Side-chain replacements in a minibinder against a DUF523 domain-containing protein

The target was a DUF523 domain-containing protein from Gammaproteobacteria.

Target sequence: MKIKLAVSACLLGKNVRYDGKNKFFSLAEYFEESIYELIGICPEVEMGLPTPREPIQLLIQNDVLKLVQVKQQTITFNEMMQNWFENNRQRLQTCSGFILKSKSPSCGYKTTPHFRNNKIIKYGNGYFVHLLRKQYPKIAIIDEKSLKSEKKLQQFKKNLNL

Starting binder sequence: MTPAEVLALSDEEKIRYMLREKKEIRRMGVEGATVEGLEEVATYLKMIFVTLDSDSERLDKLFVEAISMADDYLEEAKRR

Here is the predicted structure of the unmutated complex.
Amino acid sequence: MKIKLAVSACLLGKNVRYDGKNKFFSLAEYFEESIYELIGICPEVEMGLPTPREPIQLLIQNDVLKLVQVKQQTITFNEMMQNWFENNRQRLQTCSGFILKSKSPSCGYKTTPHFRNNKIIKYGNGYFVHLLRKQYPKIAIIDEKSLKSEKKLQQFKKNLNL
Amino acid sequence: MTPAEVLALSDEEKIRYMLREKKEIRRMGVEGATVEGLEEVATYLKMIFVTLDSDSERLDKLFVEAISMADDYLEEAKRR
Repeated sequence: MKIKLAVSACLLGKNVRYDGKNKFFSLAEYFEESIYELIGICPEVEMGLPTPREPIQLLIQNDVLKLVQVKQQTITFNEMMQNWFENNRQRLQTCSGFILKSKSPSCGYKTTPHFRNNKIIKYGNGYFVHLLRKQYPKIAIIDEKSLKSEKKLQQFKKNLNL
Repeated sequence: MTPAEVLALSDEEKIRYMLREKKEIRRMGVEGATVEGLEEVATYLKMIFVTLDSDSERLDKLFVEAISMADDYLEEAKRR
């Protein structure tokens, strides 16, 4: 019985980024295959966006997070991602933890810029992470950059068992 | 340059674009730039920034400063 971890698909080498490329990051040295099962997810593609695609961002408007296209901010994706999340709730629930790409408008963990107009007012969660934290407040989340910190890695692994 | 061409830039080319636009905005000043031109620059800089996967906090700060500068000029130009 392996521990199931959801991983941003681009980190697993899948060509799902906005430009059709990946950001492969070797996870084998952190998560032994005999113990862990890694499952690729790409909320942006799975909810219906193409590869390649126009870049998206998070805006704050009237204290509401809006997931929008950078070039045309009237094109929003909140409902599309919410629907995808609800349709995948059981799949996501089977995962003990999430290894997500830093800075991603969907997957960033405390690293996604939140814009008001053209100004960054803070770095917070990507929209998928926002939904995930609302549904599962204690679920273990780490990004690829934090894996390099032994302290953060061990805390993540400790949280997987709770 | 087109949006597709901006997104096709390498990381090094994205940095050069940002530095060039900062210099050009300063040279022209708000009086020398159009609202439409400033909107385009702010949009492209933001597109580049949200797609740039850099480990450099210094580089991130430079992009944020460039976007903020373009936005400040844009808001001033709208008041003309």

All structures and changes in binding described here were computed, not measured.

Candidate 1. Alanine went in place of Pro3, which sat in the binder's first helix and rested against the target's Lys71. Under this replacement, predicted affinity went up, and the candidate became the current lead. Ala3 still touched Lys71, so the contacts did not explain the gain.

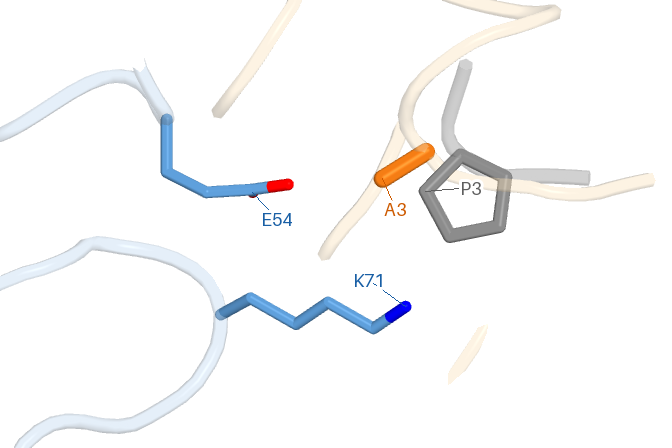
Alanine in place of Pro3 near target Glu54 and Lys71, with the old side chain gray, the new one orange and target residues blue. In every panel, a dashed line is a polar contact in that particular model; the discussion ignores those that don't recur across predictions.

Candidate 2. Glutamate went in place of loop residue Asp53, and threonine in place of Ser68 in the fourth helix. Asp53 had formed salt bridges with the target's Lys23 and Lys101, close to the like-charged Glu144; Ser68 had grazed target Lys119. With this pair, the binder was expected to bind much less tightly than the current lead. Glu53 paired with Arg17 and Lys23 but lost Lys101, while Thr68 behaved like serine. The longer acid may have fitted the two lysines poorly, though neither replacement was tested alone.

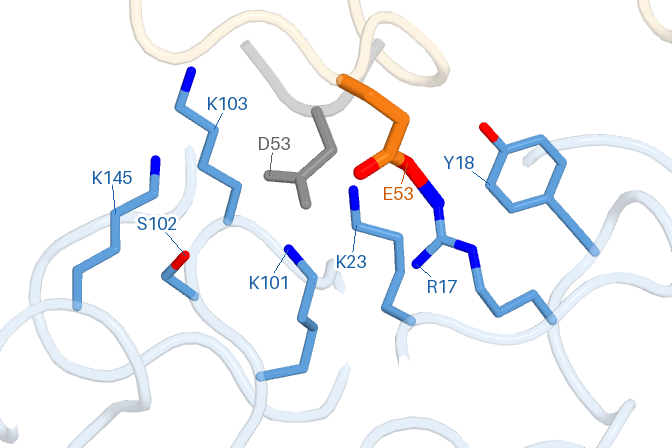
Glutamate in place of Asp53, with target residues including Arg17, Lys23 and Lys101.

Candidate 3. Alanine went in place of Val50, a third-helix residue that lay against the target's Phe115. Computed against the current lead, the outcome was strongly negative for binding. The complex could not be modelled reliably, so no new contacts could be assigned. Valine probably supplied a close hydrophobic fit to the aromatic ring that a lone methyl group could not.

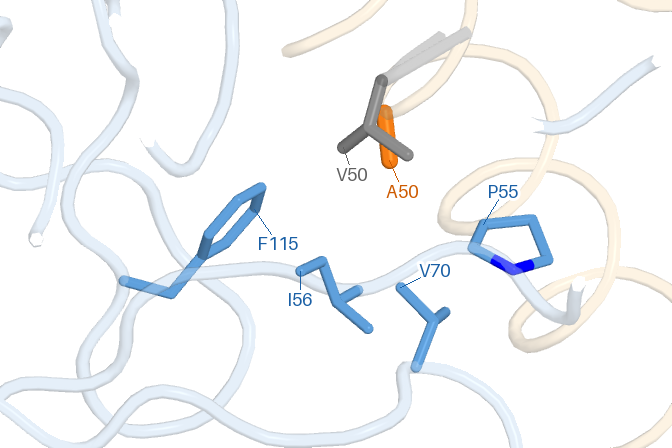
Alanine in place of Val50, with target Pro55, Ile56, Val70 and Phe115.

Candidate 4. Isoleucine went in place of Val6, which had no lasting contact with the target, and asparagine in place of Thr51. At the end of the third helix, Thr51 had touched the target's Tyr18 and Pro55 and made a backbone hydrogen bond to Tyr18. Predicted affinity went down relative to the current lead. Ile6 stayed off the interface, while Asn51 still touched Tyr18 but lost Pro55, and its backbone bond shifted to Arg17. Threonine's methyl group may have suited the proline ring better, although an effect of Ile6 could not be excluded.

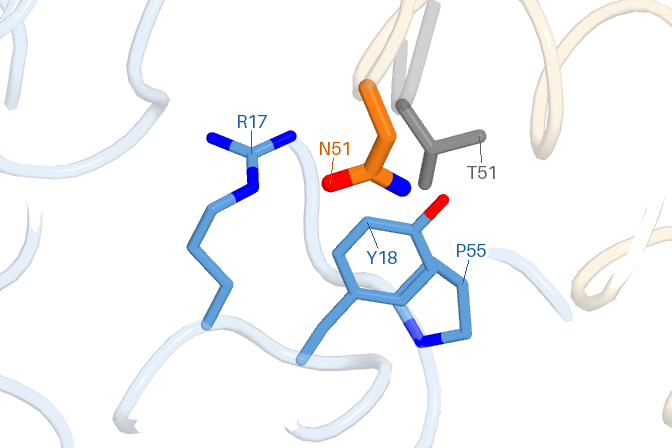
Asparagine in place of Thr51, with target Arg17, Tyr18 and Pro55.

Candidate 5. Valine went in place of Leu74, which lay in the fourth helix and only brushed the target's Asn118. The binder was expected to bind far less tightly than the current lead. Val74 made no consistent target contact. Binder Asp55 gained a contact with target Lys145, but Ile67 left Asn118, Ala3 left Lys71, and Lys46 lost its hydrogen bond to the Asn117 backbone. These scattered changes suggested an indirect effect: valine, shorter and less suited to helices, may have disturbed the binder's own packing.

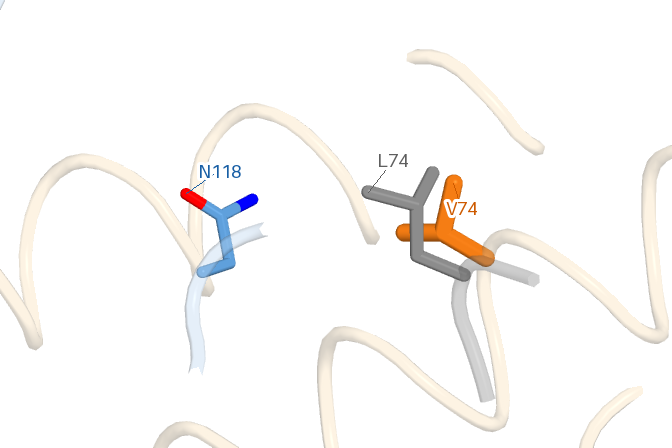
Valine in place of Leu74, with target Asn118.

Candidate 6. Arginine went in place of Lys46 and histidine in place of Phe49, both in the third helix. Lys46 had hydrogen-bonded to the target's Gln57, Asn118 and Asn117 backbone and touched Val70 and Phe115; Phe49 had rested on Pro113 and Ile120. The computed comparison with the current lead was negative for binding. Arg46 only skimmed Val70, Gln73 and Asn118, and His49 lay against Phe115 instead of phenylalanine's partners. Binder Asp60 gained a hydrogen bond to target Tyr123, while Asp71 lost its salt bridge to Lys119. Either lysine's lost hydrogen bonds or the smaller, more polar ring could have been responsible.

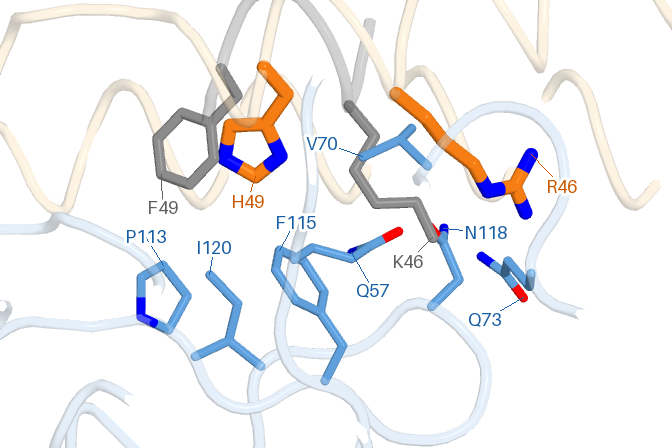
Arginine in place of Lys46 and histidine in place of Phe49, with target residues including Gln57, Pro113, Phe115 and Asn118.

Candidate 7. Serine went in place of Leu7, which touched the target's Tyr18 and Pro55 from the first helix, and tryptophan in place of Val50, the neighbor of target Phe115. Under these replacements, predicted affinity fell far below that of the current lead. No dependable binding arrangement emerged. Tryptophan may have been too bulky for valine's space, but serine also removed hydrophobic surface, and the two effects could not be separated.

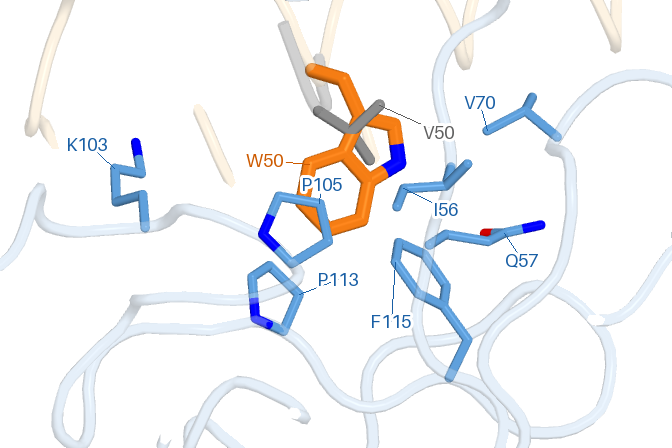
Tryptophan in place of Val50, with target residues including Ile56, Val70 and Phe115.

Candidate 8. Tyrosine went in place of Asp53, the acid bridging the target's Lys23 and Lys101. With it, the binder was expected to bind much less tightly than the current lead. Tyr53 leaned on Arg17 and Lys23 but formed no salt bridges, and binder Ala3, Leu7 and Lys46 each lost a contact. A neutral ring apparently could not stand in for a carboxylate in this basic patch.

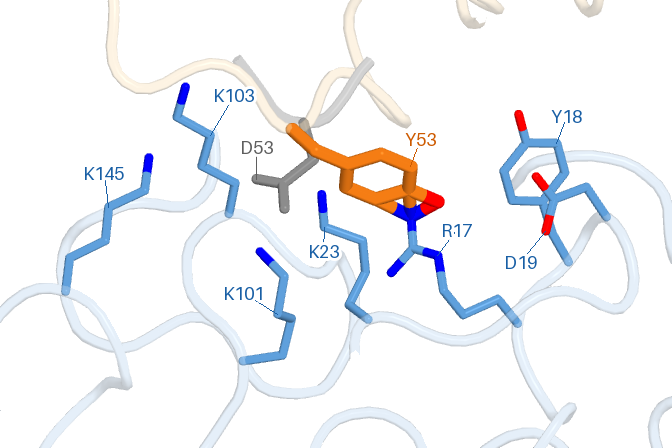
Tyrosine in place of Asp53, with target residues including Arg17, Lys23 and Lys101.

Candidate 9. Methionine went in place of Leu7, which lay against the target's Tyr18 and Pro55, and glutamate in place of Met47, which touched Pro55 and Val70 from the third helix. Computed against the current lead, the outcome was positive for binding, and both replacements were carried forward. Met7 only grazed Tyr18. Glu47 kept methionine's contacts and reached target Lys71, despite the like-charged Glu54 nearby. Binder Thr51 now hydrogen-bonded to Tyr18 without the earlier backbone link, while Ala3 lost its contact and Asp71 its salt bridge. Glutamate plausibly combined a carbon stem for packing with a charge attractive to Lys71, but the gain belonged to the pair.

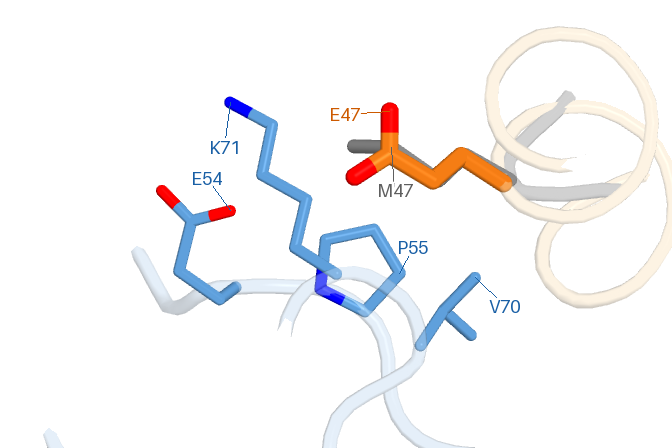
Glutamate in place of Met47, with target Glu54, Pro55, Val70 and Lys71.

Candidate 10. Tyrosine went in place of Glu47, which touched the target's Pro55, Val70 and Lys71 and sat near Glu54. Predicted affinity dropped sharply from that of the current lead. Tyr47 kept those contacts and hydrogen-bonded to Glu54, and binder Lys14 and Asp55 gained contacts. However, binder Lys46 lost its hold on Gln57, and Thr43 parted from Lys71. The ring may have unsettled its neighbors while giving up the charge that complemented Lys71.

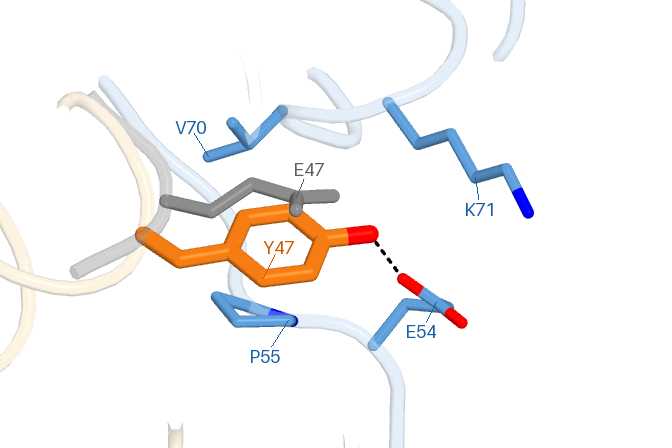
Tyrosine in place of Glu47, with target Glu54, Pro55, Val70 and Lys71.

Candidate 11. Serine went in place of Asp53, still paired with the target's Lys23 and Lys101. The binder was expected to bind far less tightly than the current lead. Ser53 hydrogen-bonded to Lys23, but both salt bridges disappeared. Glutamate, tyrosine and serine had now each lost Lys101, suggesting that this site needed both aspartate's charge and its short reach.

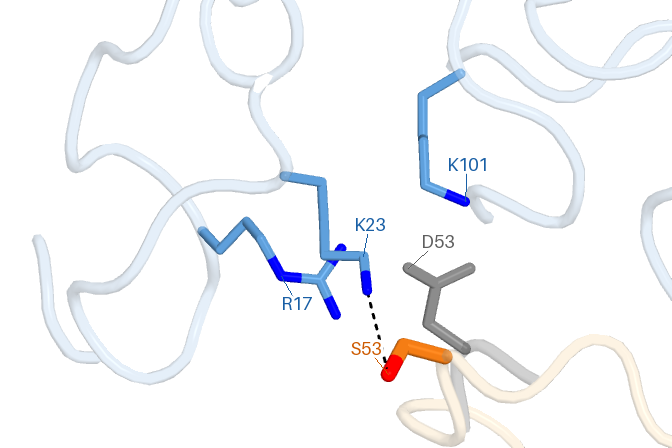
Serine in place of Asp53, with target Arg17, Lys23 and Lys101.

Candidate 12. Tyrosine went in place of Phe49, whose ring lay against the target's Pro113, Phe115 and Ile120. The computed outcome was positive for binding, and this candidate replaced the current lead. Tyr49 kept Pro113 and Ile120, traded Phe115 for Lys103, and hydrogen-bonded to Tyr123. Target Lys103 now bonded to the backbone of binder Tyr49 and Leu52, dropping its links to Ser54 and Asp60. The added hydroxyl probably supplied a polar anchor while preserving much of the ring's packing.

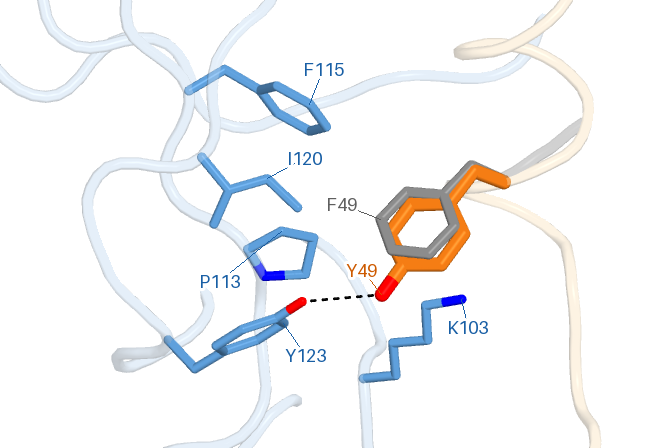
Tyrosine in place of Phe49, with target Lys103, Pro113, Phe115, Ile120 and Tyr123.

Candidate 13. Asparagine went in place of Glu47, which in the current lead touched the target's Pro55 and Val70 and formed a salt bridge with Lys71. Under this replacement, predicted affinity went down. Asn47 still touched all three, but without the salt bridge. Attraction to Lys71 seemed to have outweighed any repulsion from target Glu54, consistent with the result for tyrosine here.

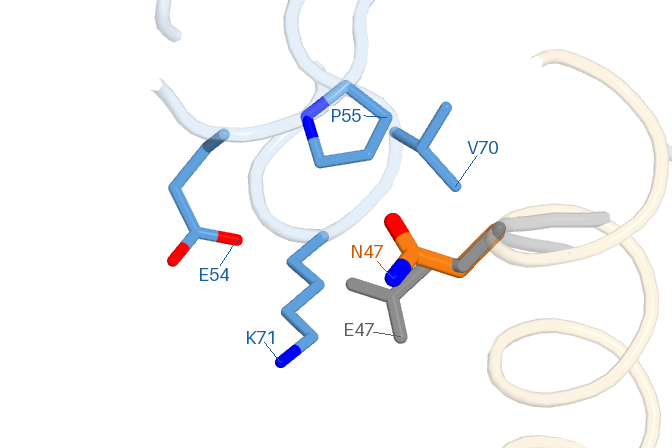
Asparagine in place of Glu47, with target Glu54, Pro55, Val70 and Lys71.

Candidate 14. Phenylalanine went in place of Leu52, a loop residue whose only link to the target was a backbone hydrogen bond to Lys103. The binder was expected to bind less tightly than the current lead. Phe52 kept that bond and added nothing, leaving the decline unexplained by the contacts.

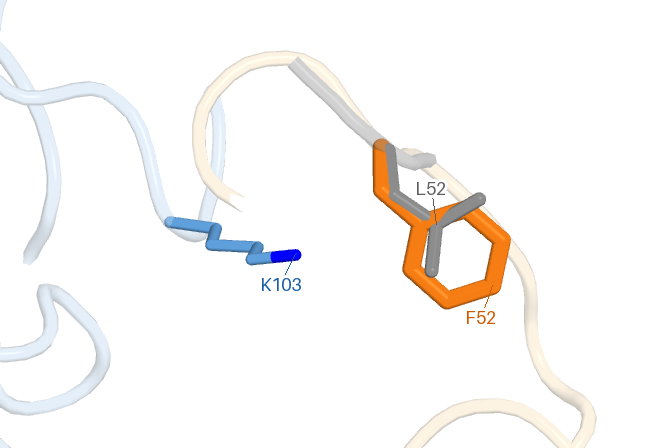
Phenylalanine in place of Leu52, with target Lys103.

Candidate 15. Isoleucine went in place of Tyr49 and proline in place of Leu52. Both old residues had made backbone hydrogen bonds to the target's Lys103, and Tyr49 had also engaged Pro113, Ile120 and Tyr123. Computed against the current lead, the outcome was strongly negative for binding. The binder's position on the target became uncertain. Isoleucine removed the ring and hydroxyl, and proline may have distorted the loop; either could have been enough.

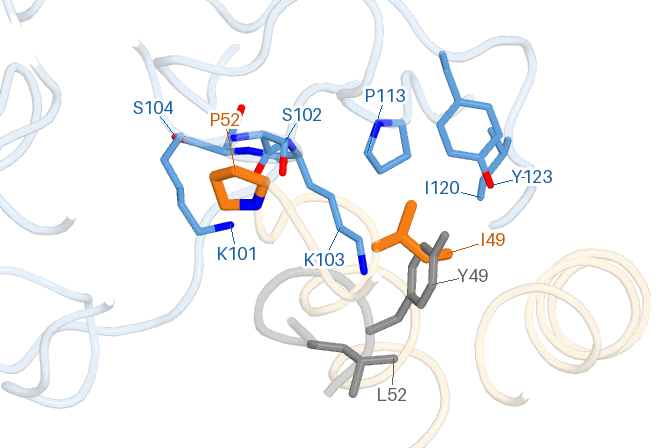
Isoleucine in place of Tyr49 and proline in place of Leu52, laid onto the earlier design's pose, with target residues including Lys103, Pro113, Ile120 and Tyr123.

The best design overall was candidate 12, carrying Ala3, Met7, Glu47 and Tyr49. It was predicted to bind far better than the starting binder, with a confidently modelled interface.

Final binder sequence: MTAAEVMALSDEEKIRYMLREKKEIRRMGVEGATVEGLEEVATYLKEIYVTLDSDSERLDKLFVEAISMADDYLEEAKRR

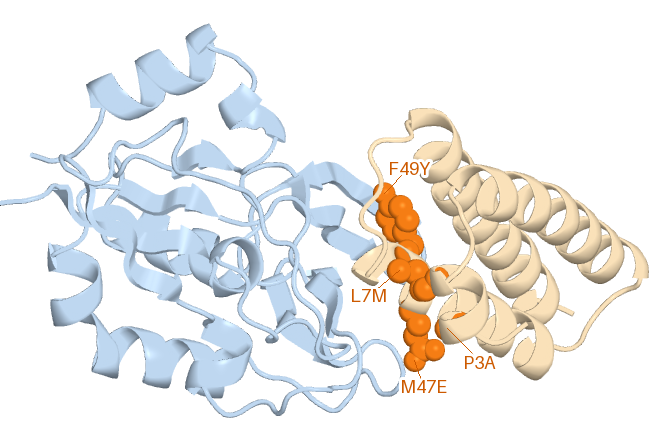
The whole final complex, with the target pale blue, the binder pale orange and side chains that differ from the start as orange spheres.

The predictions favored an interface centered on the binder's third helix and the following loop. They preferred tyrosine at position 49, reaching target Pro113, Ile120 and Tyr123, and compact, hydrophobic valine at 50 against Phe115. Acids suited two sites: glutamate at 47 beside target Lys71, and aspartate at 53 between Lys23 and Lys101. On evidence from paired replacements only, they also favored lysine at 46 for its hydrogen bonds to target Gln57, Asn117 and Asn118, and threonine at 51 against Tyr18 and Pro55. Binder Val64, Ile67, Asp71 and Asp72 added contacts along target Asn118 to Ile120, and Asp55 paired with Lys145, but these positions went untested.

The predictions argued against replacing either of the acids at 47 and 53 with a neutral residue, shrinking Val50 and, less certainly, enlarging Val50 or lengthening Asp53. They also favored keeping Leu52 and Leu74, which may have mattered for the binder's own shape even though their side chains scarcely met the target.